# Mutating an antibody against a Pseudomonas DUF3077 protein

The surface this antibody Fv covers is mostly helical, mixing acidic side chains with nonpolar patches and ending in a short C-terminal tail. It belongs to a DUF3077 domain-containing protein from an unclassified Pseudomonas. All structures and binding effects here are computed, not measured.

Target sequence: MNNDLPMKSTSSNIFNVRPGLSPEDALTNASELLASAVSMGYHGAFELVGAQRDKALGILQLVEMAQMLVDQTLEKQFPAA

Starting antibody: VH: QVQLQQPGTDLVKPGASVKLSCKASGYTFTKYDFHWVKQRPGQGLEWIGNISNQNGNINQNEKFKNKATLTVDKSSSTAYMHLSSLTSEDSAVYYCAIRYRKPLYWGQGTTLTVSS VL: DIVMTQSQKFMSTSVGDRVSVTCKASQNVGIRLAWYQQKPGQSPKALIYSLSLRASGVPDRFTGSGSGTDFTLTISDVQSEDLTEYFCEQSFQSPVTFGGGTKLEIK

Structure prediction before any mutation:
């Protein structure tokens, strides 16, 4: 954690990323977090009905799309095999 | 490139036990699961279970809970599966595989023959 | 357990054809659906994961599609090396389960 000092800028601030975290590790962690959210979300959605379930499933579809984009980037930039 | 090394064959007698090994190499990532899968002709693929290389957590198919015991040696990146009380129905190809970022990367399998 | 069904055990095709292998899950598995190729005497090789993402090194002629419970692996411009066995996998819910396999044969 550690030193998360943002670069000072007159035009913008950026979010700090933990130093030493490679792009592959960051995206891998993001993919795992998204997968966990999807799994928990599907289980939660089974407890809902009607419009509430439809909303929950719609949100999960967006998360799944983000997950697929992250996974595609990992496959292209950091192939495992 | 991910590589999984398994012994090619093993021949054991009914009633005995065997410990199958799977050594992983050729990669730098450390957070992954070892999976074990049984393949018999005509019966397709059966998932036995997985064990996390990172923390040793196990998920196991209930069908195999009294047959297979999974362990991992994190320092050597080697997974083990102990099969007990062997019968002819345990004769099969046993694959180990790594799940990293969703797909499975498979070893060449160990052909286990249980014969008197 | 989620049952993965590949209703066709064998399919006949010719080099250059377009063929589709289907897989049906007994309940919704989201995008946790993968396809593997297995040649005789060899271990499975990943083709498609997360429903439609090609694994590294897999030719563009392999595409995955589908949703929820109905999934398809499509092979365009079939090559002779593609005349082998394919199976699906769900990893949405434990235990992980596999389809029974579909073997592509020469017509």
């Amino acid at each position: 954690m550690n030193n998360d000092l943002p670069m000072k800028s007159t035009s913008s601030n950026i979010f700090n990323v933990r130093p030493g975290l490679s792009p592959e590790d960051a995206l891998t962690n993001a993919s795992e977090l998204l997968a966990s959210a999807v799994s928990m979300g599907y289980h939660g959605a089974f407890e809902l009905v009607g419009a509430q379930r439809d909303k929950a499933l719609g949100i999960l579809q967006l998360v799944e799309m983000a997950q697929m984009l992250v996974d595609q980037t990992l496959e292209k930039q950091f192939p495992a095999a | 490139q991910v590589q999984l090394q398994q012994p090619g064959t093993d021949l054991v007698k009914p009633g005995a036990s065997v410990k199958l090994s799977c050594k992983a190499s050729g990669y730098t990532f450390t957070k992954y699961d070892f999976h074990w899968v049984k393949q018999r002709p005509g019966q397709g693929l059966e998932w036995i279970g997985n064990i996390s290389n990172q923390n040793g957590n196990i998920n196991q198919n209930e069908k195999f809970k009294n047959k297979a015991t999974l362990t991992v040696d994190k320092s050597s990146s080697t997974a083990y599966m102990h099969l007990s009380s062997l019968t002819s129905e345990d004769s099969a190809v046993y694959y180990c595989a790594i799940r990293y970022r969703k797909p499975l990367y498979w070893g060449q399998g160990t052909t286990l023959t249980v014969s008197s | 357990d989620i049952v993965m069904t590949q209703s066709q055990k064998f399919m006949s095709t010719s080099v250059g054809d377009r063929v589709s292998v289907t897989c049906k899950a007994s309940q919704n598995v989201g995008i946790r659906l993968a396809w593997y190729q297995q040649k005789p005497g060899q271990s499975p090789k990943a083709l498609i994961y997360s429903l439609s993402l090609r694994a590294s090194g897999v030719p563009d002629r392999f595409t995955g599609s589908g949703s929820g419970t109905d999934f398809t692996l499509t092979i365009s411009d079939v090559q002779s090396e593609d005349l082998t066995e394919y199976f699906c996998e769900q990893s949405f819910q434990s235990p992980v389960t596999f389809g029974g396999g579909t073997k592509l044969e020469i017509k």

Numbering runs sequentially along each chain, without an antibody numbering scheme. At the outset, CDR-H3 reaches target E24, S31, D71 and the tail, while the light chain covers target Y42 and the stretch from E64 to E75. Each mutant is built on and compared with the best design so far, called the reference.

Mutant 1. With light-chain N28S + S50F, binding is expected to decrease relative to the reference. In CDR-L2, S50 hydrogen-bonds to target D71, while N28 in CDR-L1 only grazes target Y42. The mutant cannot be placed reliably on the target. A phenyl ring may be too bulky for the serine's spot, though either mutation could be responsible.

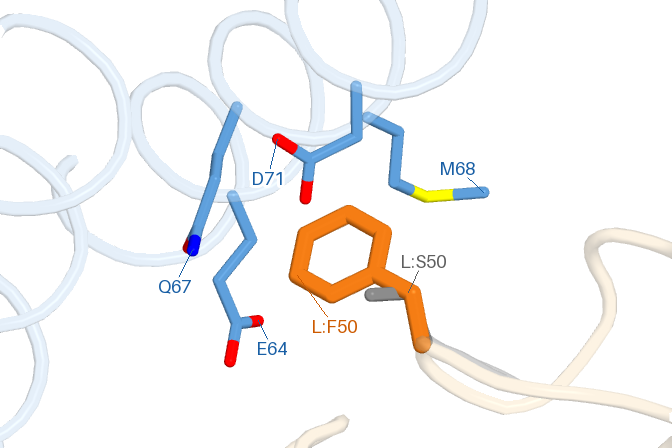
Light-chain S50F near target E64, Q67, M68 and D71, with the old side chain gray, the new one orange and target residues blue. Throughout, dashed lines are the polar contacts of just the one model drawn; the text counts only contacts that most of the models share.

Mutant 2. Heavy-chain P103R + light-chain R54K shows greatly improved predicted binding. The CDR-H3 proline has no lasting contact, but arginine forms a salt bridge with target E75, as neighboring heavy-chain R101 now does too. Light-chain position 54 only brushes E75 either way. Added positive charge beside this acid is the likeliest explanation, and both mutations carry forward.

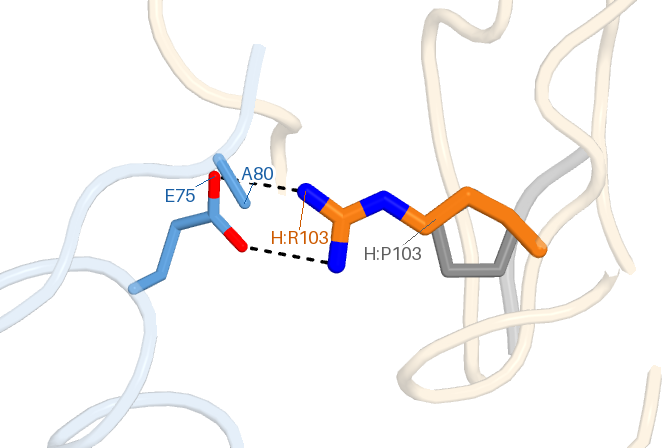
Heavy-chain P103R with target E75 and A80.

Mutant 3. Light-chain F92L is predicted to outperform the reference. Both side chains pack against target Y42 from CDR-L3. Light-chain I31 gains a backbone hydrogen bond to target E64, while heavy-chain Y100 loses its bond to target E24. The smaller leucine may let the light chain settle more comfortably, and it is kept.

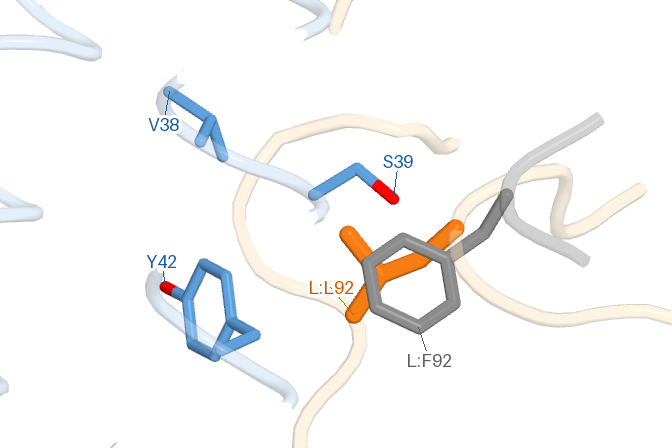
Light-chain F92L beside target V38, S39 and Y42.

Mutant 4. Versus the reference, heavy-chain K102S + light-chain N28L binds about equally well in the model. Position 102 trades a hydrogen bond to target S31 for one to target D71, and position 28 moves its packing from target F46 to L57. These look like even exchanges, and neither is adopted.

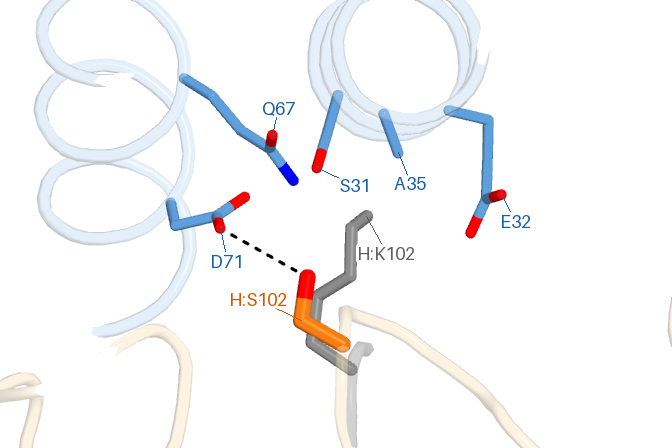
Heavy-chain K102S among target S31, E32, A35, Q67 and D71.

Mutant 5. With heavy-chain K102R + light-chain L92D, predicted binding comes out much weaker. Arginine keeps the bond to target S31 and adds salt bridges to E32 and D71. Aspartate hydrogen-bonds to target S39 but gives up leucine's packing on Y42, and the antibody shifts. The new polar contacts may not make up for that lost nonpolar one.

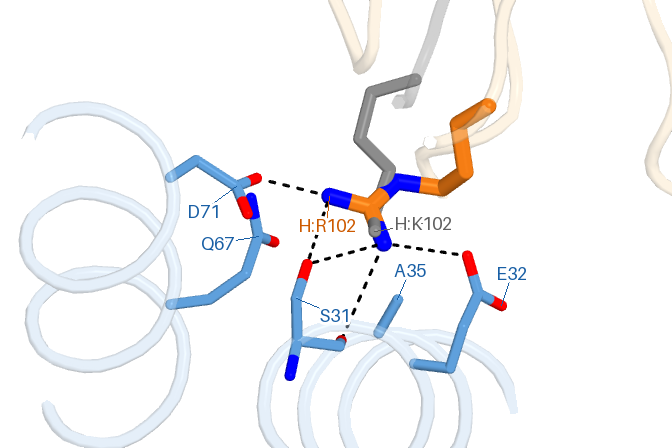
Heavy-chain K102R among target S31, E32, A35, Q67 and D71.

Mutant 6. Heavy-chain R101H + K102D is expected to decrease binding sharply. In the reference, R101 bridges to target E24 and E75, packs on L74, and hydrogen-bonds to the backbone of L74 and F78; K102 bonds to target S31. The mutant has no dependable docked position. Removing two positive charges and adding a negative one probably suits this acidic surface poorly.

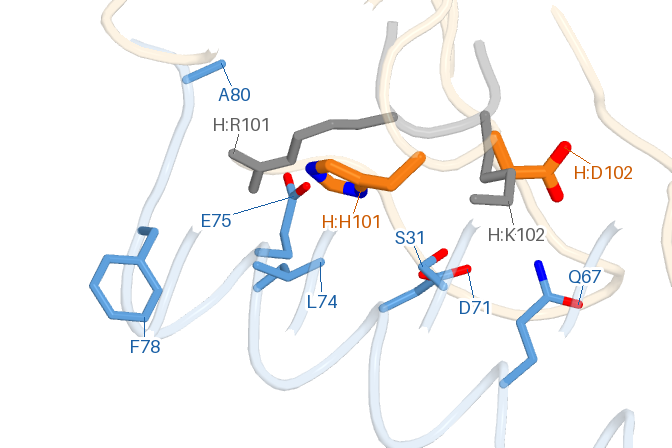
Heavy-chain R101H + K102D with target S31, D71, L74, E75 and F78.

Mutant 7. Heavy-chain R101N + light-chain I31K shows greatly reduced predicted binding. Asparagine still touches target L74 and hydrogen-bonds to E75 and the D71 backbone, but both of arginine's salt bridges disappear. Lysine preserves isoleucine's contacts with target E64 and M68, which points toward the missing arginine as the larger cost.

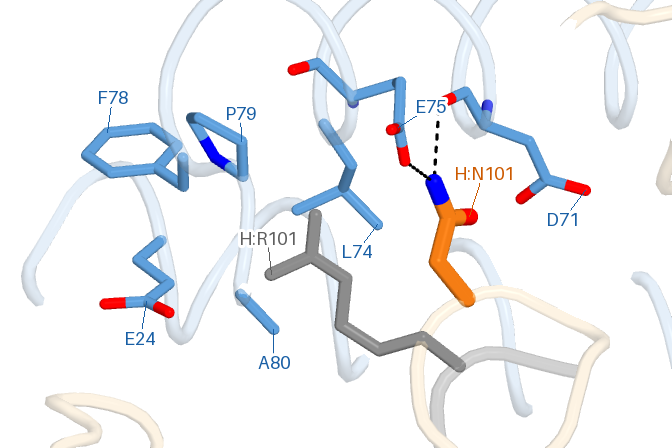
Heavy-chain R101N with target E24, D71, L74, E75 and F78.

Mutant 8. Light-chain R32L is predicted to underperform the reference. This CDR-L1 arginine only skims target A35, and leucine only skims Q67, so direct contacts explain little. Elsewhere, light-chain N28 moves from target F46 to Y42. The arginine may help through its charge or by positioning the loop.

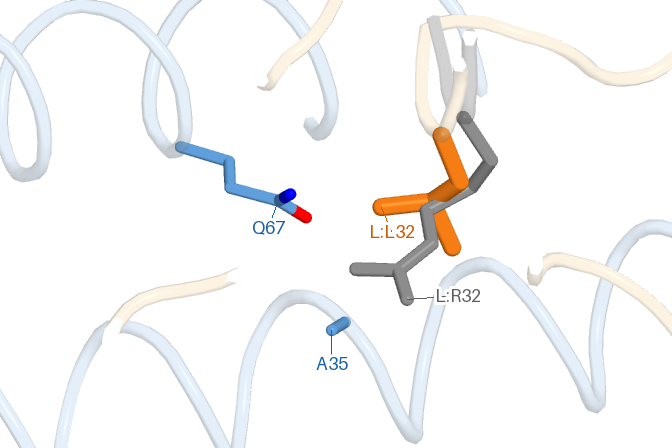
Light-chain R32L near target A35 and Q67.

Mutant 9. Versus the reference, heavy-chain Y100V + light-chain G30L binds far worse in the model. Position 100 is marginal before and after. Leucine packs on target Y42, which glycine hardly reaches, but its CDR-L1 neighbors lose the packing on target F46 and the backbone bond to E64. The loop may need glycine's small size or flexibility.

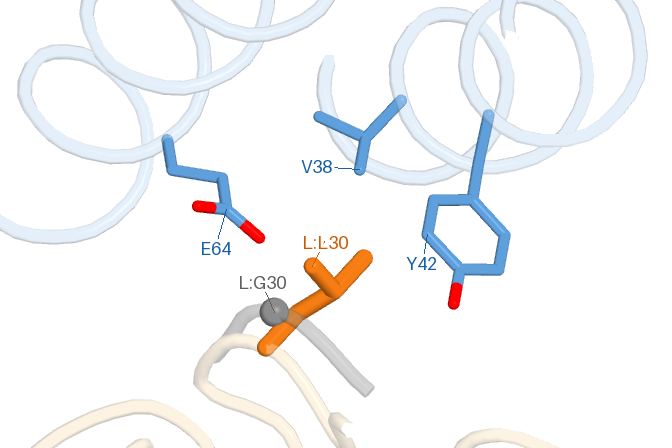
Light-chain G30L near target V38, Y42 and E64.

Mutant 10. With heavy-chain N55K + Y100N, predicted binding comes out about equal to the reference. Position 55, in CDR-H2, stays off the target, and position 100 loses only faint contacts with target E24 and A80. Heavy-chain R101 also drops its bridge to target E75, without apparent cost. The tyrosine seems dispensable, adding suspicion to G30L in mutant 9. The reference stays.

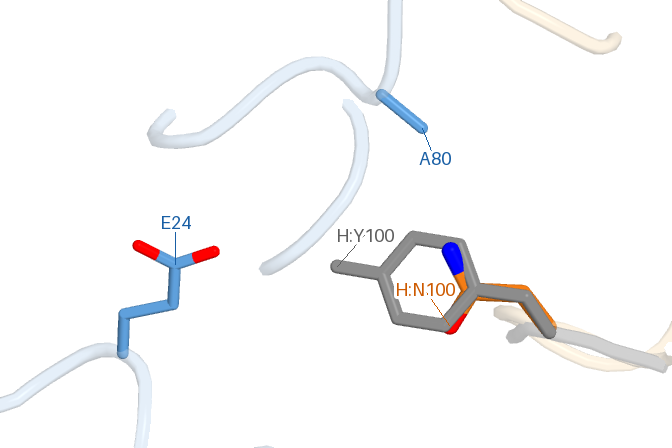
Heavy-chain Y100N near target E24 and A80.

Mutant 11. Heavy-chain R101L + light-chain I31K is expected to decrease binding substantially. Leucine lies against target D71, L74 and E75 but cannot supply arginine's salt bridges or side-chain hydrogen bonds. The antibody shifts, and light-chain position 31 retains only its packing on target E64. Nonpolar bulk appears a poor substitute at position 101.

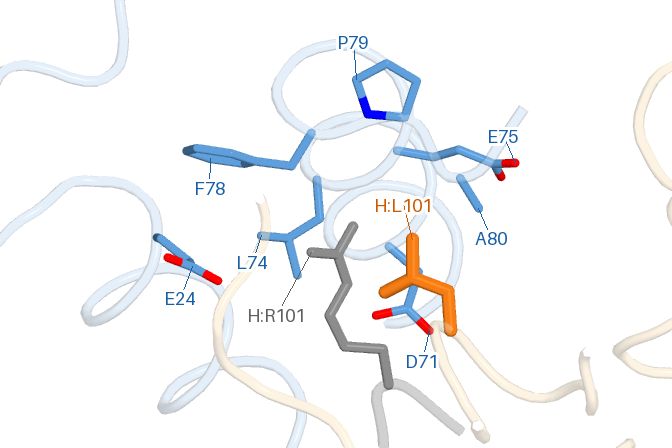
Heavy-chain R101L with target E24, D71, L74, E75 and F78.

Mutant 12. Light-chain I31F + Y49M shows reduced predicted binding. Phenylalanine keeps isoleucine's contacts and adds target M65. At framework position 49, methionine still packs on target E75 but lacks tyrosine's hydrogen bond to it. That missing bond, or crowding by the new ring, could explain the decline.

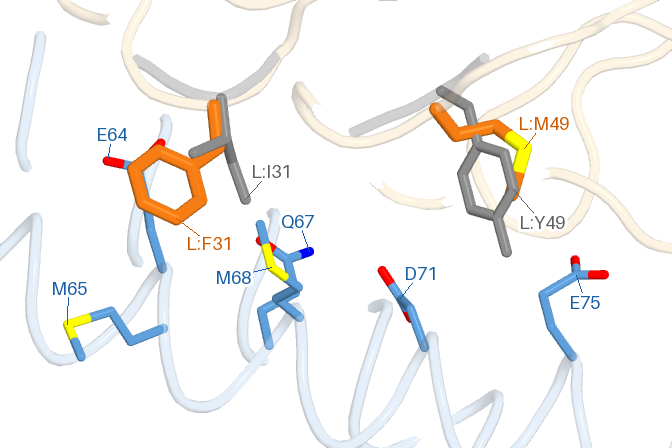
Light-chain I31F + Y49M with target E64, M65, M68 and E75.

Mutant 13. Light-chain I31T + S52N is predicted to fall far short of the reference. Threonine retains the contacts with target E64 and M68 and adds a hydrogen bond to E64, while position 52 stays at the fringe of M68. The contacts do not explain the drop, though a less hydrophobic partner may suit that methionine poorly.

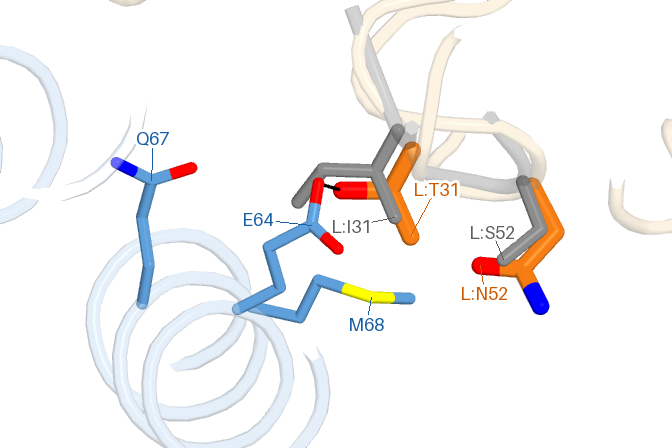
Light-chain I31T + S52N near target E64, Q67 and M68.

Mutant 14. Versus the reference, heavy-chain R101E + light-chain Q27L binds much worse in the model. Glutamate loses arginine's network and puts a negative charge beside target E75. Leucine turns a glancing contact with target F46 into packing, but any benefit is probably swamped by the charge reversal.

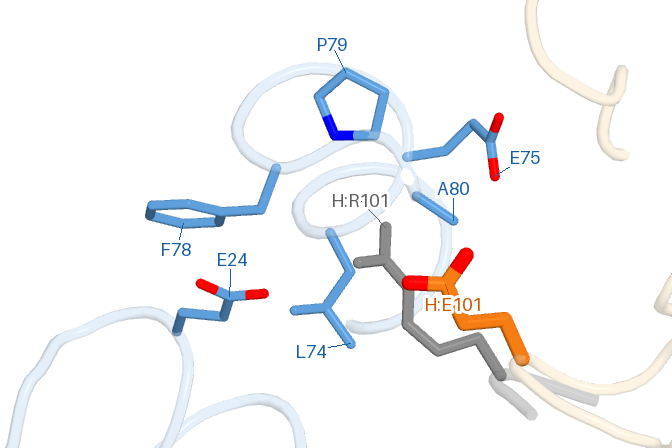
Heavy-chain R101E with target E24, L74, E75 and F78.

Mutant 15. With light-chain A55V + S91D, predicted binding comes out stronger. The CDR-L2 alanine just brushes target E75, whereas valine packs on the terminal A81, as heavy-chain Y105 now does. Position 91 stays off the target, but light-chain R32 gains hydrogen bonds to target S39 and the A35 backbone. Better tail packing or a repositioned arginine could be responsible. Both mutations join the reference.

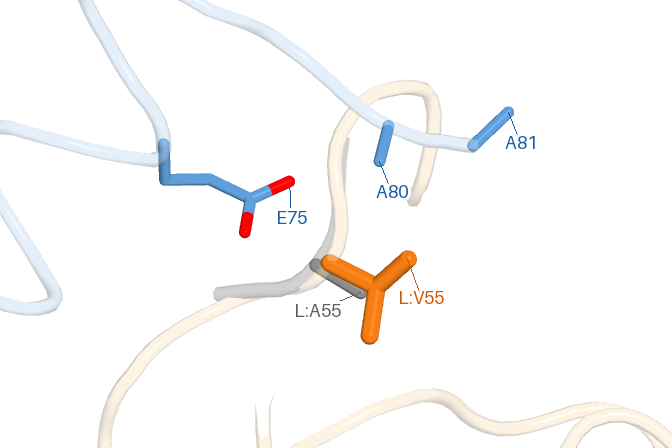
Light-chain A55V near target E75, A80 and A81.

Mutant 16. Heavy-chain S52Q + light-chain S50V is expected to decrease binding markedly. Heavy-chain position 52 makes no lasting contact either way, and valine, like serine, only grazes target M68 and D71. Contacts fall away elsewhere, including heavy-chain Y105 against target A81. Together with mutant 1, this suggests light-chain position 50 prefers something small and polar.

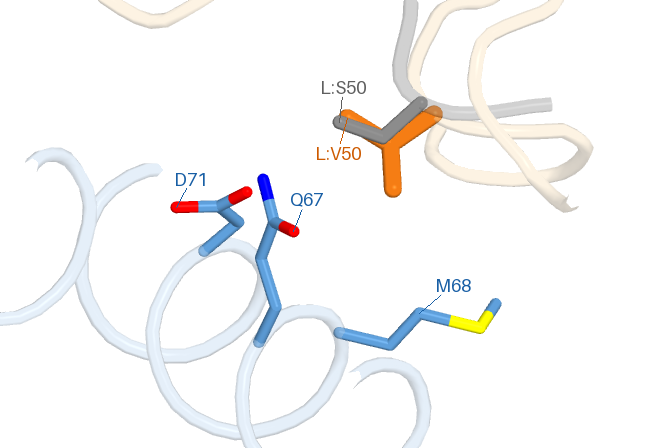
Light-chain S50V near target Q67, M68 and D71.

Mutant 17. Light-chain V29I + Q93M shows essentially unchanged predicted binding. Position 29 remains off the target. In CDR-L3, methionine packs on target Y42 and F46, where glutamine only brushes F46. The added packing brings no evident gain, and the pair is not kept.

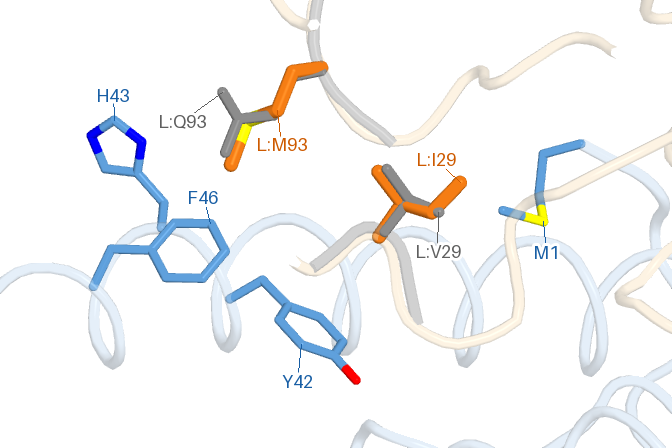
Light-chain Q93M + V29I with target M1, Y42, H43 and F46.

The best design is mutant 15, carrying heavy-chain P103R and light-chain R54K + A55V + S91D + F92L. It has a confidently modelled interface and is predicted to bind far better than the starting antibody.

Final antibody: VH: QVQLQQPGTDLVKPGASVKLSCKASGYTFTKYDFHWVKQRPGQGLEWIGNISNQNGNINQNEKFKNKATLTVDKSSSTAYMHLSSLTSEDSAVYYCAIRYRKRLYWGQGTTLTVSS VL: DIVMTQSQKFMSTSVGDRVSVTCKASQNVGIRLAWYQQKPGQSPKALIYSLSLKVSGVPDRFTGSGSGTDFTLTISDVQSEDLTEYFCEQDLQSPVTFGGGTKLEIK

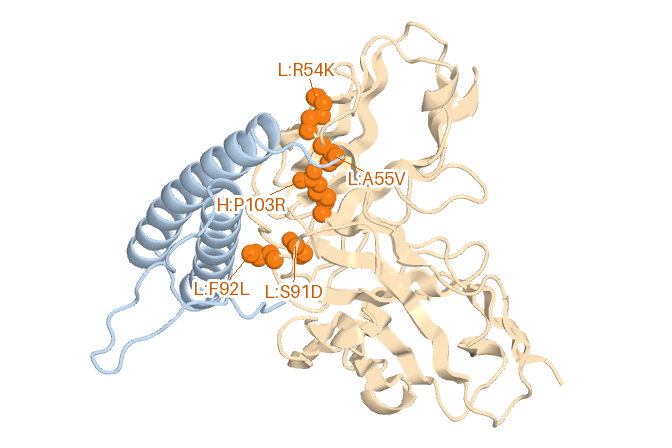
The final complex, with the target pale blue, the antibody pale orange and side chains that differ from the start as orange spheres.

Against this target, the predictions favor positive charge in CDR-H3. Heavy-chain R101 reaches target E24, E75 and the nearby backbone, and R103 adds another bridge to E75. Every mutant replacing R101 fares far worse, although each also carries a second mutation. Light-chain Y49 contributes a hydrogen bond to the same E75.

Around that charged center, the predictions favor modest nonpolar side chains: light-chain L92 on target Y42, I31 and L53 on target M68, and V55 on target A81. Light-chain R32 is worth keeping, while heavy-chain Y100 looks replaceable. They argue against acids at heavy-chain 101 and 102 or light-chain 92, and against enlarging light-chain G30 or S50, though those lessons come from paired mutations. Extra contacts alone do not reliably improve predicted binding.